Biochemist: The target is excinuclease ABC subunit C from Bacteroidota.

Target sequence: MFVAYIIRSQVDKSYYIGHSSDIHKRLEYHNLGLSKYTSKKIPWELVYIEIFQNKKEANHRELFLKKQRNRSFYTRLISTDSNQIHLIEREEF

Starting minibinder sequence: MKKELNILLKKEKDTFTLTYYGPEVPSLKVLKEKGKELESLKKGDYSAGIIEFPKKDFEEVKEEIEKIAKKNPDVKFIVLILQ

Folding the sequences together gives this model.
């Protein structure tokens, strides 16, 4: 299982796009400050996932999303049915 | 308006991990003492870490998170549960 994902900085609301075979460890990695690019704007919130059967598809989707370079596009995408984030069990207190 | 503490729960074979990140919440000490803290980071007001627990403790830890959240009404707790 591979995902294309978008995270949003809680510092400045900027977006970062990636792919991973383990989204849990990827979120840990970003939020423990272990990524040079994303460590300056921790914390990061997971706002989008899209699940693929193989790495090629997830990588291709990541590249497509990065090419948009458009905040409004990402904001709208997050609200569409293509966002599979509902598959993650989430509770708020 | 509320600050948000993120908690990621990931089930493994014999254990699970609790990853937290966001504002420092002192009452999380209960969880840190109950489990095995594998990683921690503090940077200004930002606190993050990973705590490992035996799988059998999963429901007890979930209940403790809810109790901690009730003690900290100024902080929104966001809990993601991953397989």
């Amino acid at each position: 299982m591979f995902v294309a994902y978008i995270i949003r900085s809680q510092v400045d609301k900027s977006y970062y796009i990636g792919h991973s075979s383990d989204i849990h460890k990827r979120l840990e990695y970003h939020n423990l400050g272990l990524s040079k690019y994303t460590s300056k704007k921790i914390p990061w919130e997971l706002v989008y996932i899209e699940i693929f059967q193989n790495k090629k598809e997830a990588n291709h989707r990541e590249l497509f999303l990065k090419k948009q370079r458009n905040r409004s596009f990402y904001t709208r995408l997050i609200s569409t049915d293509s966002n599979q984030i509902h598959l993650i069990e989430r509770e708020e207190f | 308006m509320k600050k948000e503490l993120n908690i990621l729960l990931k089930k493994e074979k014999d254990t699970f991990t609790l990853t937290y990140y966001g504002p420092e919440v002192p009452s999380l000490k209960v969880l840190k003492e109950k489990g095995k803290e594998l990683e921690s980071l503090k940077k200004g007001d930002y606190s993050a870490g990973i705590i490992e627990f035996p799988k059998k403790d999963f429901e007890e830890v979930k209940e403790e998170i809810e109790k901690i959240a009730k003690k900290n009404p100024d902080v929104k707790f966001i809990v993601l549960i991953l397989q």

Structural biologist: All structures and binding outcomes here are computed predictions, not experimental measurements.

Biochemist: What happens with L8T, Y21Q and I81R, in binder strands 1, 2 and 5?

Structural biologist: Predicted binding is greatly reduced. In the starting design, our reference, Leu8 rests against the target's His24 and Leu27, Tyr21 against its Asn31 and Pro43, and Ile81 against its Glu89. More polar replacements may weaken that packing, but no reliable complex emerges to show how.

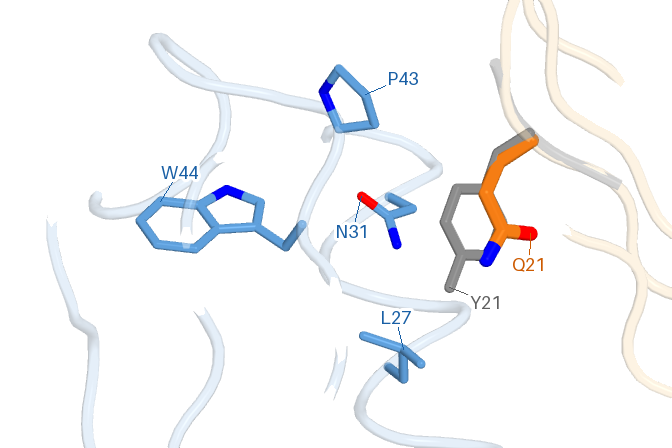
Y21Q near target Leu27, Asn31, Pro43 and Trp44, with the old side chain gray, the new one orange and target residues blue. The close-ups each come from a single predicted structure, whose polar contacts are dashed; a bond that most other predictions lack is treated as absent in the text.

Biochemist: And K10N, Y46N and L80E, in strands 1, 4 and 5?

Structural biologist: That design ranks far lower and cannot be placed with confidence. It gives up Lys10's salt bridge to target Asp22, Tyr46's ring against target Ile42 and Pro43, and Leu80's nonpolar contact with target Ile88 and Arg90. Any of these could matter.

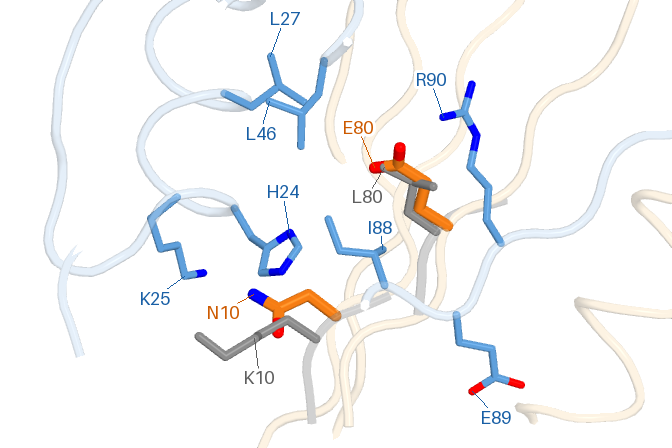
L80E and K10N, with target residues including His24, Ile88 and Arg90.

Biochemist: How about Y21R, Y46F and V79E?

Structural biologist: A large predicted loss, with an uncertain binding position. Phe46 lacks the hydroxyl needed for Tyr46's hydrogen bond to the backbone of target Asn31. Arg21 and Glu79 bring charge to positions that lie against target Pro43 and Phe93, respectively, probably a poor match.

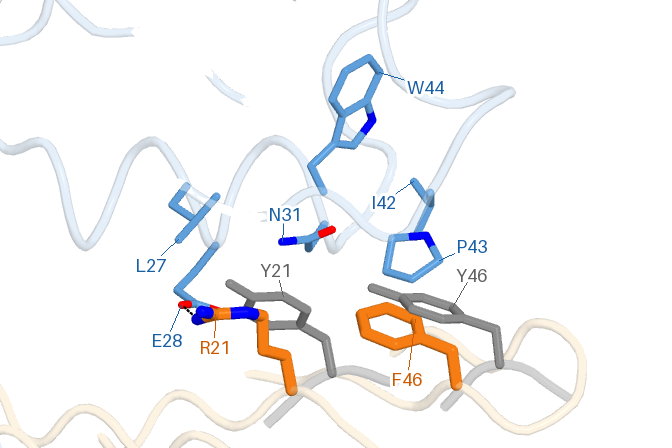
Y21R and Y46F around target Asn31, Ile42 and Pro43.

Biochemist: What do T19F, Y21W and I81T do?

Structural biologist: They give a large predicted gain, making this the reference. On strand 2, Thr19 touches and hydrogen-bonds to target Glu28 alone, whereas Phe19 spreads across Leu27, Glu28, Asn31 and Leu32 of the target helix. Trp21 keeps tyrosine's packing and adds hydrogen bonds to target Asn31 and the Trp44 backbone. Thr81 preserves backbone pairing with target Glu89, which gains a salt bridge from binder Lys62. The larger rings plausibly outweigh losses such as Lys10's salt bridge, though no change is isolated.

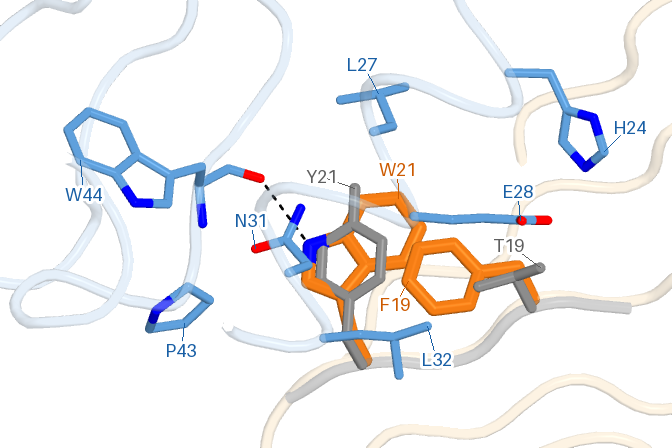
Y21W and T19F beside target Leu27, Glu28, Asn31, Leu32 and Trp44.

Biochemist: From there, what about Y46H with K76V and F77K in strand 5?

Structural biologist: It scores far below the reference, without a dependable pose. Besides replacing Tyr46, it removes Lys76's salt bridge to target Glu92 and Phe77's aromatic contact with target Phe93, so it may disturb separate patches at once.

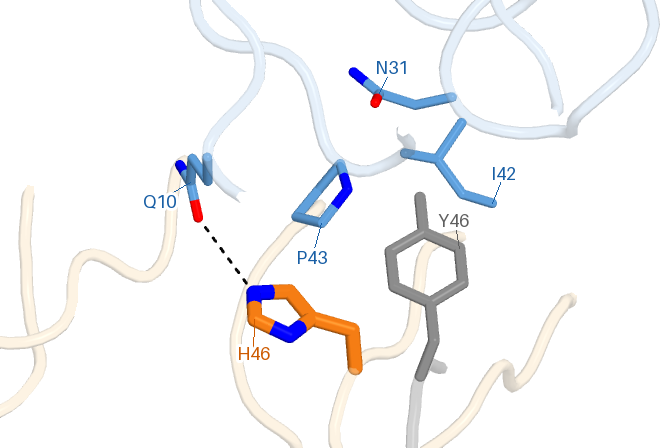
Y46H near target Asn31, Ile42 and Pro43.

Biochemist: And Y46L alone?

Structural biologist: It is a much poorer predicted binder. Leucine still meets Ile42 and Pro43 in the target loop but cannot hydrogen-bond to the backbone of target Asn31. New contacts elsewhere do not compensate, suggesting that this position needs tyrosine's hydroxyl, its ring or both.

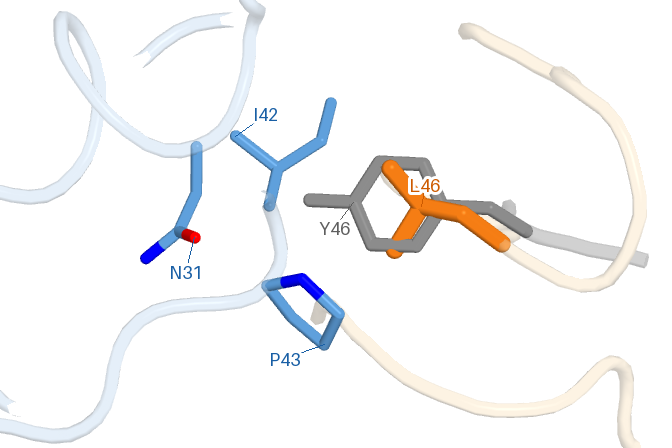
Y46L with target Asn31, Ile42 and Pro43.

Biochemist: How do E4D, L8R and L82F fare?

Structural biologist: They rank far lower, and the complex is uncertain. In the reference, Glu4 hydrogen-bonds to target Gln10 and both leucines touch target His24, with Leu82 also reaching target Ile88. Aspartate's shorter reach, arginine's charge or phenylalanine's bulk could be responsible.

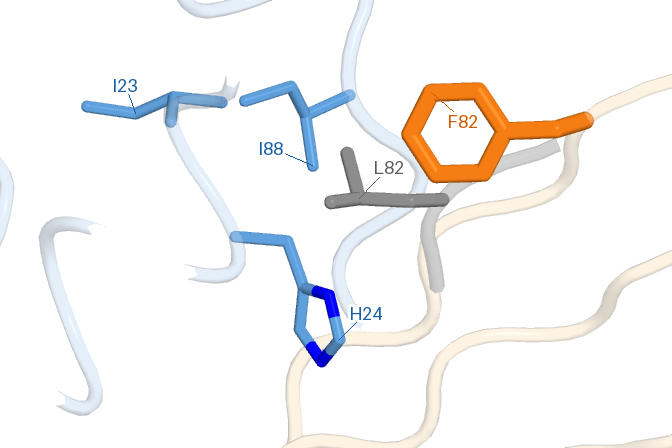
L82F laid onto the earlier design's pose, beside target Ile23, His24 and Ile88.

Biochemist: What about K10Y, in strand 1?

Structural biologist: Predicted binding is improved, and the change joins the reference. By now Lys10 only leans on target His24. Tyrosine keeps that contact while also packing against target Glu28 and hydrogen-bonding to it. A ring with a polar tip appears to suit this partly polar helix face.

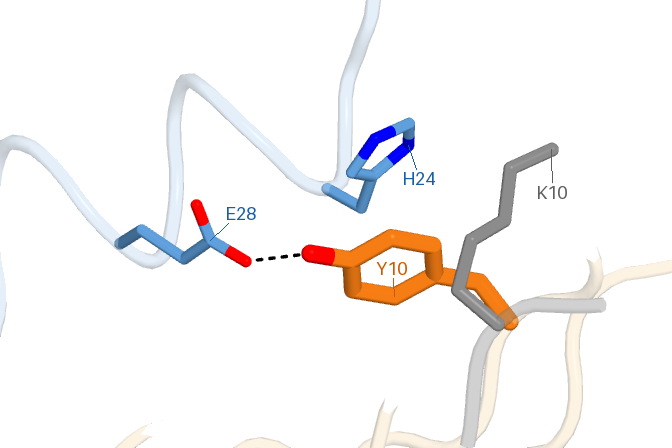
K10Y beside target His24 and Glu28.

Biochemist: And L8K, Y10K and L80E?

Structural biologist: Predicted binding is sharply reduced, with no trustworthy placement. Reverting Tyr10 surrenders its contacts with target Glu28, while charges replace the leucines facing target His24 and Ile88. Shielding those charges from water would probably be costly.

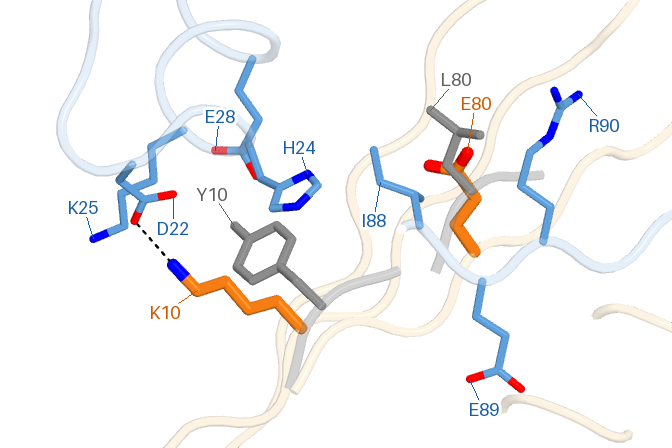
L80E and Y10K near target His24, Glu28, Ile88 and Arg90.

Biochemist: What comes of W21N, V75F and L80M?

Structural biologist: The design ranks lower, and the binder shifts. Asn21 hydrogen-bonds to target Glu28 but loses tryptophan's hydrogen bonds and its contact with target Pro43. Met80 keeps leucine's partners and adds target His24, while position 75 only grazes target Phe93 either way. Losing Trp21 seems the likeliest cause.

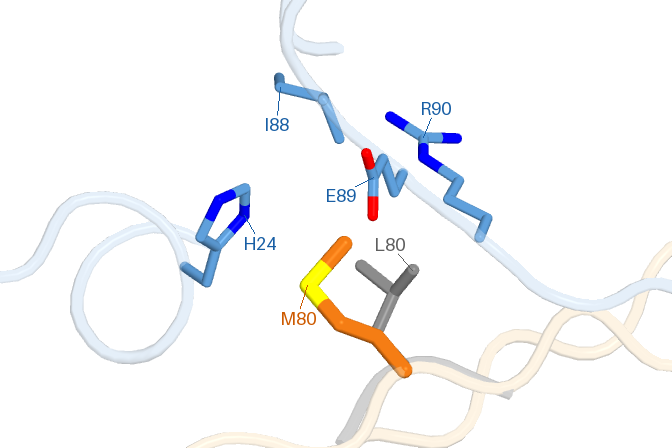
L80M near target His24, Ile88 and Arg90, with the old binder laid onto the new pose.

Biochemist: How about Y10S, Y46K and L80E?

Structural biologist: A large predicted loss, leaving no reliable complex to inspect. The tyrosines facing the target's helix and loop are gone, and an acid replaces leucine beside target Ile88. Their separate costs cannot be told apart.

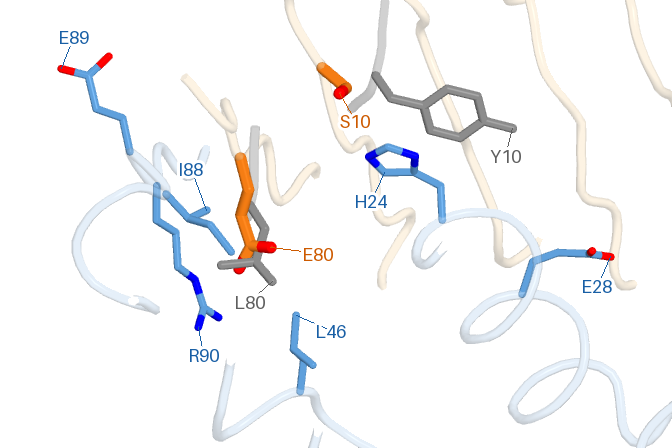
L80E and Y10S with target His24, Glu28, Ile88 and Arg90.

Biochemist: And F77Y, V79I and L80V, all in strand 5?

Structural biologist: That scores far below the reference. Phe77 and Val79 pair backbone to backbone with target Phe93 and Glu91, and both side chains meet Phe93, while Leu80 covers target Ile88 and Arg90. The fit may be sensitive to even modest differences in shape, but without a credible pose the contacts cannot explain it.

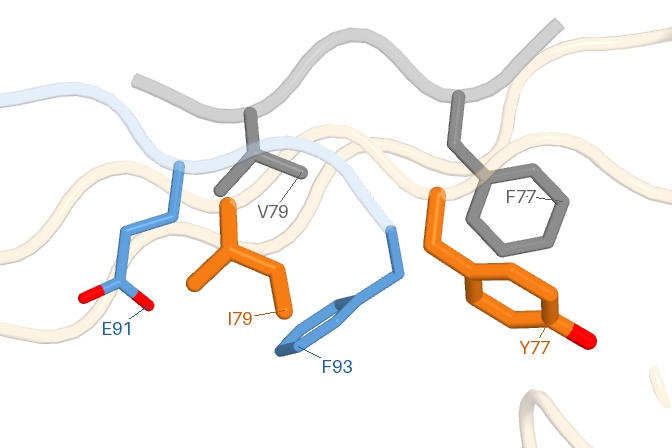
V79I and F77Y beside target Glu91 and Phe93.

Biochemist: What do E4A, E66P and L82M give?

Structural biologist: A far poorer predicted binder, in a shifted position. Ala4 loses the hydrogen bond to target Gln10, and Met82 only brushes target Ile88. Pro66 still touches target Phe93 but may distort binder helix 2, whose Ala69 loses contact with that ring.

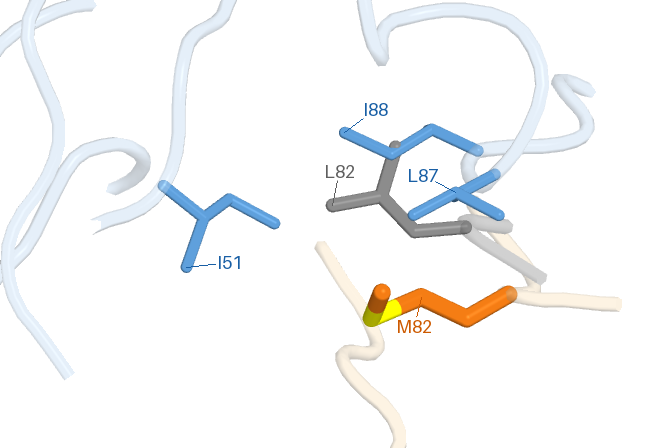
L82M near target Ile51, Leu87 and Ile88, with the old binder laid onto the new pose.

Biochemist: What about E4Q, E39K and E66I?

Structural biologist: This design scores above the reference and replaces it. Glu4 sits near target Glu45, and Glu66 near target Glu91, so neutral replacements plausibly relieve repulsion. Gln4 hydrogen-bonds to Glu45 instead of target Gln10, Ile66 offers target Phe93 a nonpolar neighbor, and Lys39 on strand 3 newly reaches target Leu32. Binder Ile78 gains contact with target Arg90 and Glu92, although Lys76 loses its salt bridge. The credit belongs to the set.

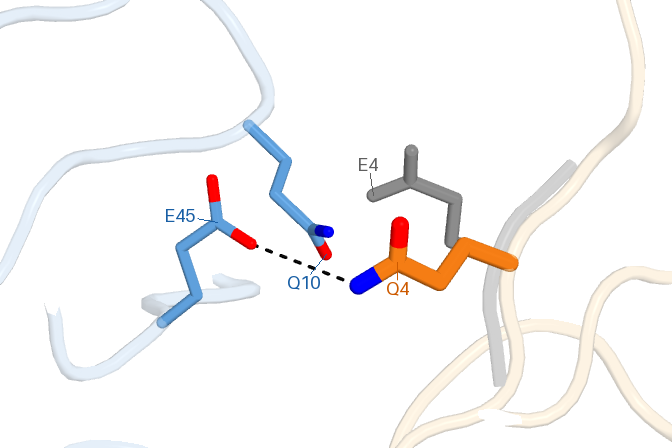
E4Q with target Gln10 and Glu45.

Biochemist: And N6E, F19A and K39Y?

Structural biologist: Predicted binding is greatly reduced. Of Phe19's broad contact with the target helix, Ala19 retains only Glu28. Glu6 trades asparagine's hydrogen bond to target Gln10 for a like charge near target Glu45. Tyr39 still meets target Leu32, so the other changes look more suspect.

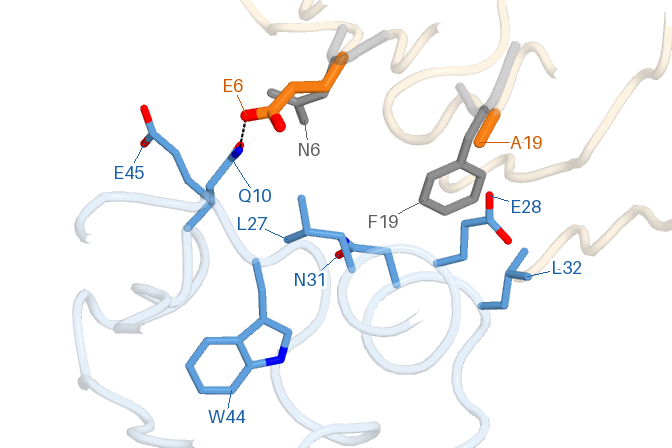
F19A and N6E near target Gln10, Glu28, Leu32 and Glu45.

Biochemist: How do N6P, Y10H and V79H compare?

Structural biologist: They rank much lower. Pro6 loses the bond to target Gln10 and may disrupt strand 1. Tyr10, which in this reference rests only on target His24, gives way to a histidine making glancing contacts. His79 keeps valine's backbone pairing and packing, while binder Trp21 loses its hydrogen bond to target Asn31.

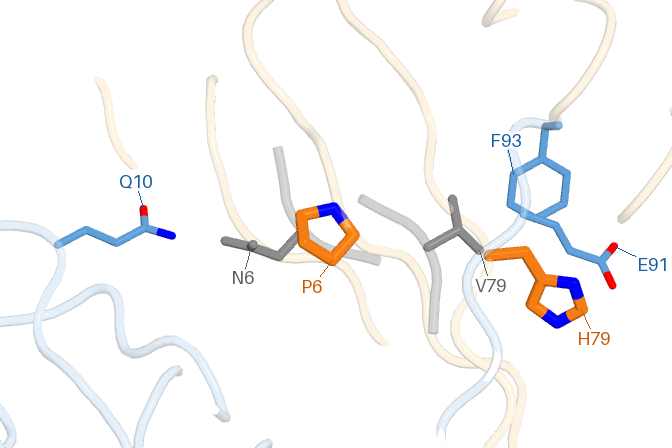
V79H and N6P with target Gln10, Glu91 and Phe93.

Biochemist: What about Y10Q, I66N and L80K?

Structural biologist: A large predicted loss, despite new polar contacts. Gln10 hydrogen-bonds to target His24, and Lys80 forms a salt bridge with target Glu89 but leaves Ile88. Asn66 puts a polar group against target Phe93. The new bonds apparently cannot offset poorer nonpolar packing and hydrogen bonds lost at binder Gln4, Asn6 and Trp21.

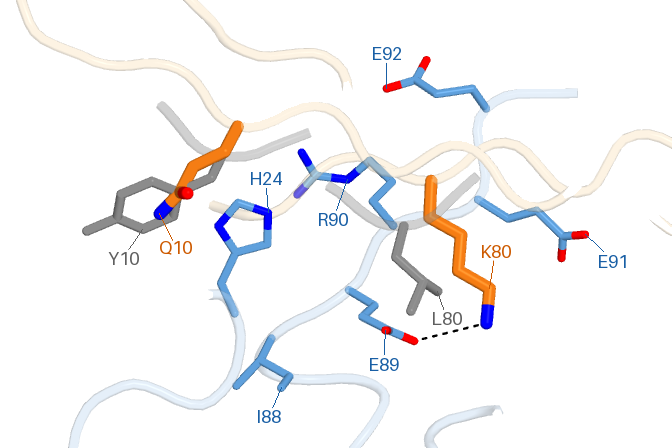
L80K and Y10Q beside target His24, Ile88, Glu89 and Arg90.

Biochemist: And L8Y, Y10S and K62Q?

Structural biologist: That design scores far below the reference. Tyr8 adds contact with target Leu27, but Ser10 offers target His24 less surface. On helix 2, Gln62 gives up lysine's salt bridges to target Glu89 and Glu91, suggesting that positive charge is useful beside this acidic strand.

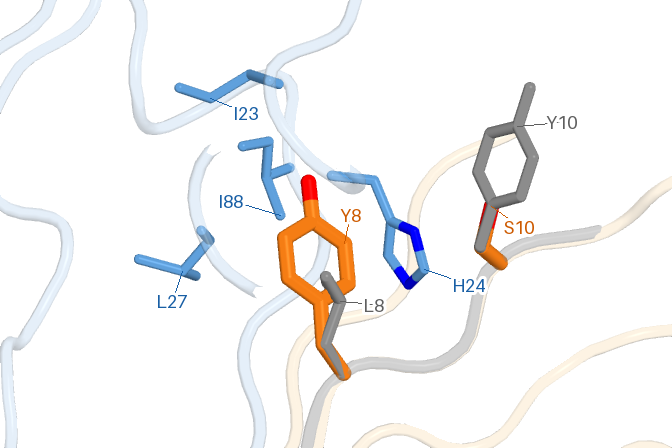
L8Y and Y10S near target Ile23, His24, Leu27 and Ile88.

Biochemist: What does K43I do, in strand 3?

Structural biologist: Predicted binding is essentially unchanged, so the reference stays. Lys43 has no consistent target contact, and isoleucine merely skims target Ile42, probably too lightly to matter.

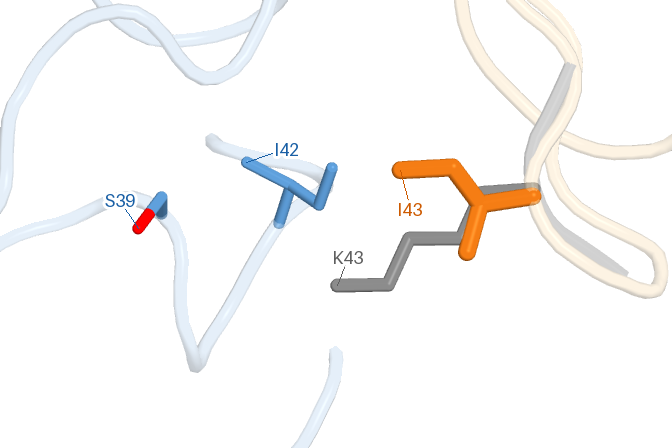
K43I near target Ser39 and Ile42.

Biochemist: Which design ranks highest overall?

Structural biologist: The one carrying E4Q, K10Y, T19F, Y21W, E39K, E66I and I81T. It ranks far above the start, with a confidently predicted interface.

Its sequence: MKKQLNILLYKEKDTFTLFYWGPEVPSLKVLKEKGKELKSLKKGDYSAGIIEFPKKDFEEVKEEIIKIAKKNPDVKFIVLTLQ

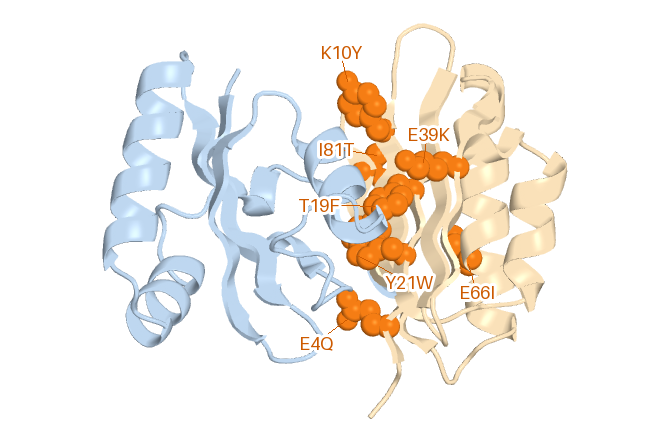
The whole final complex, with the target pale blue, the binder pale orange and side chains that differ from the start as orange spheres.

Biochemist: So what does this target want from a binder?

Structural biologist: Against the target's helix and nearby loop, the predictions favor aromatic binder residues: Phe19 for broad packing, and Tyr10, Trp21 and Tyr46 for rings that can also hydrogen-bond. Single changes support the two tyrosines, while the other preferences are inferred from combinations.

Along the target's Glu89 to Phe93 strand, they favor backbone pairing through binder positions 77, 79 and 81. Binder Phe77, Val79 and Ile66 supply nonpolar surface for target Phe93, as Leu80 and Leu82 do for target Ile88, and Lys62 complements the strand's acids. Neutral amides at binder positions 4 and 6 suit target Glu45 and Gln10.

The predictions argue against shrinking the aromatic residues, placing acids near target glutamates, putting proline in strands or helices, and adding charge at packing positions such as the binder's Leu8, Val79 and Leu80.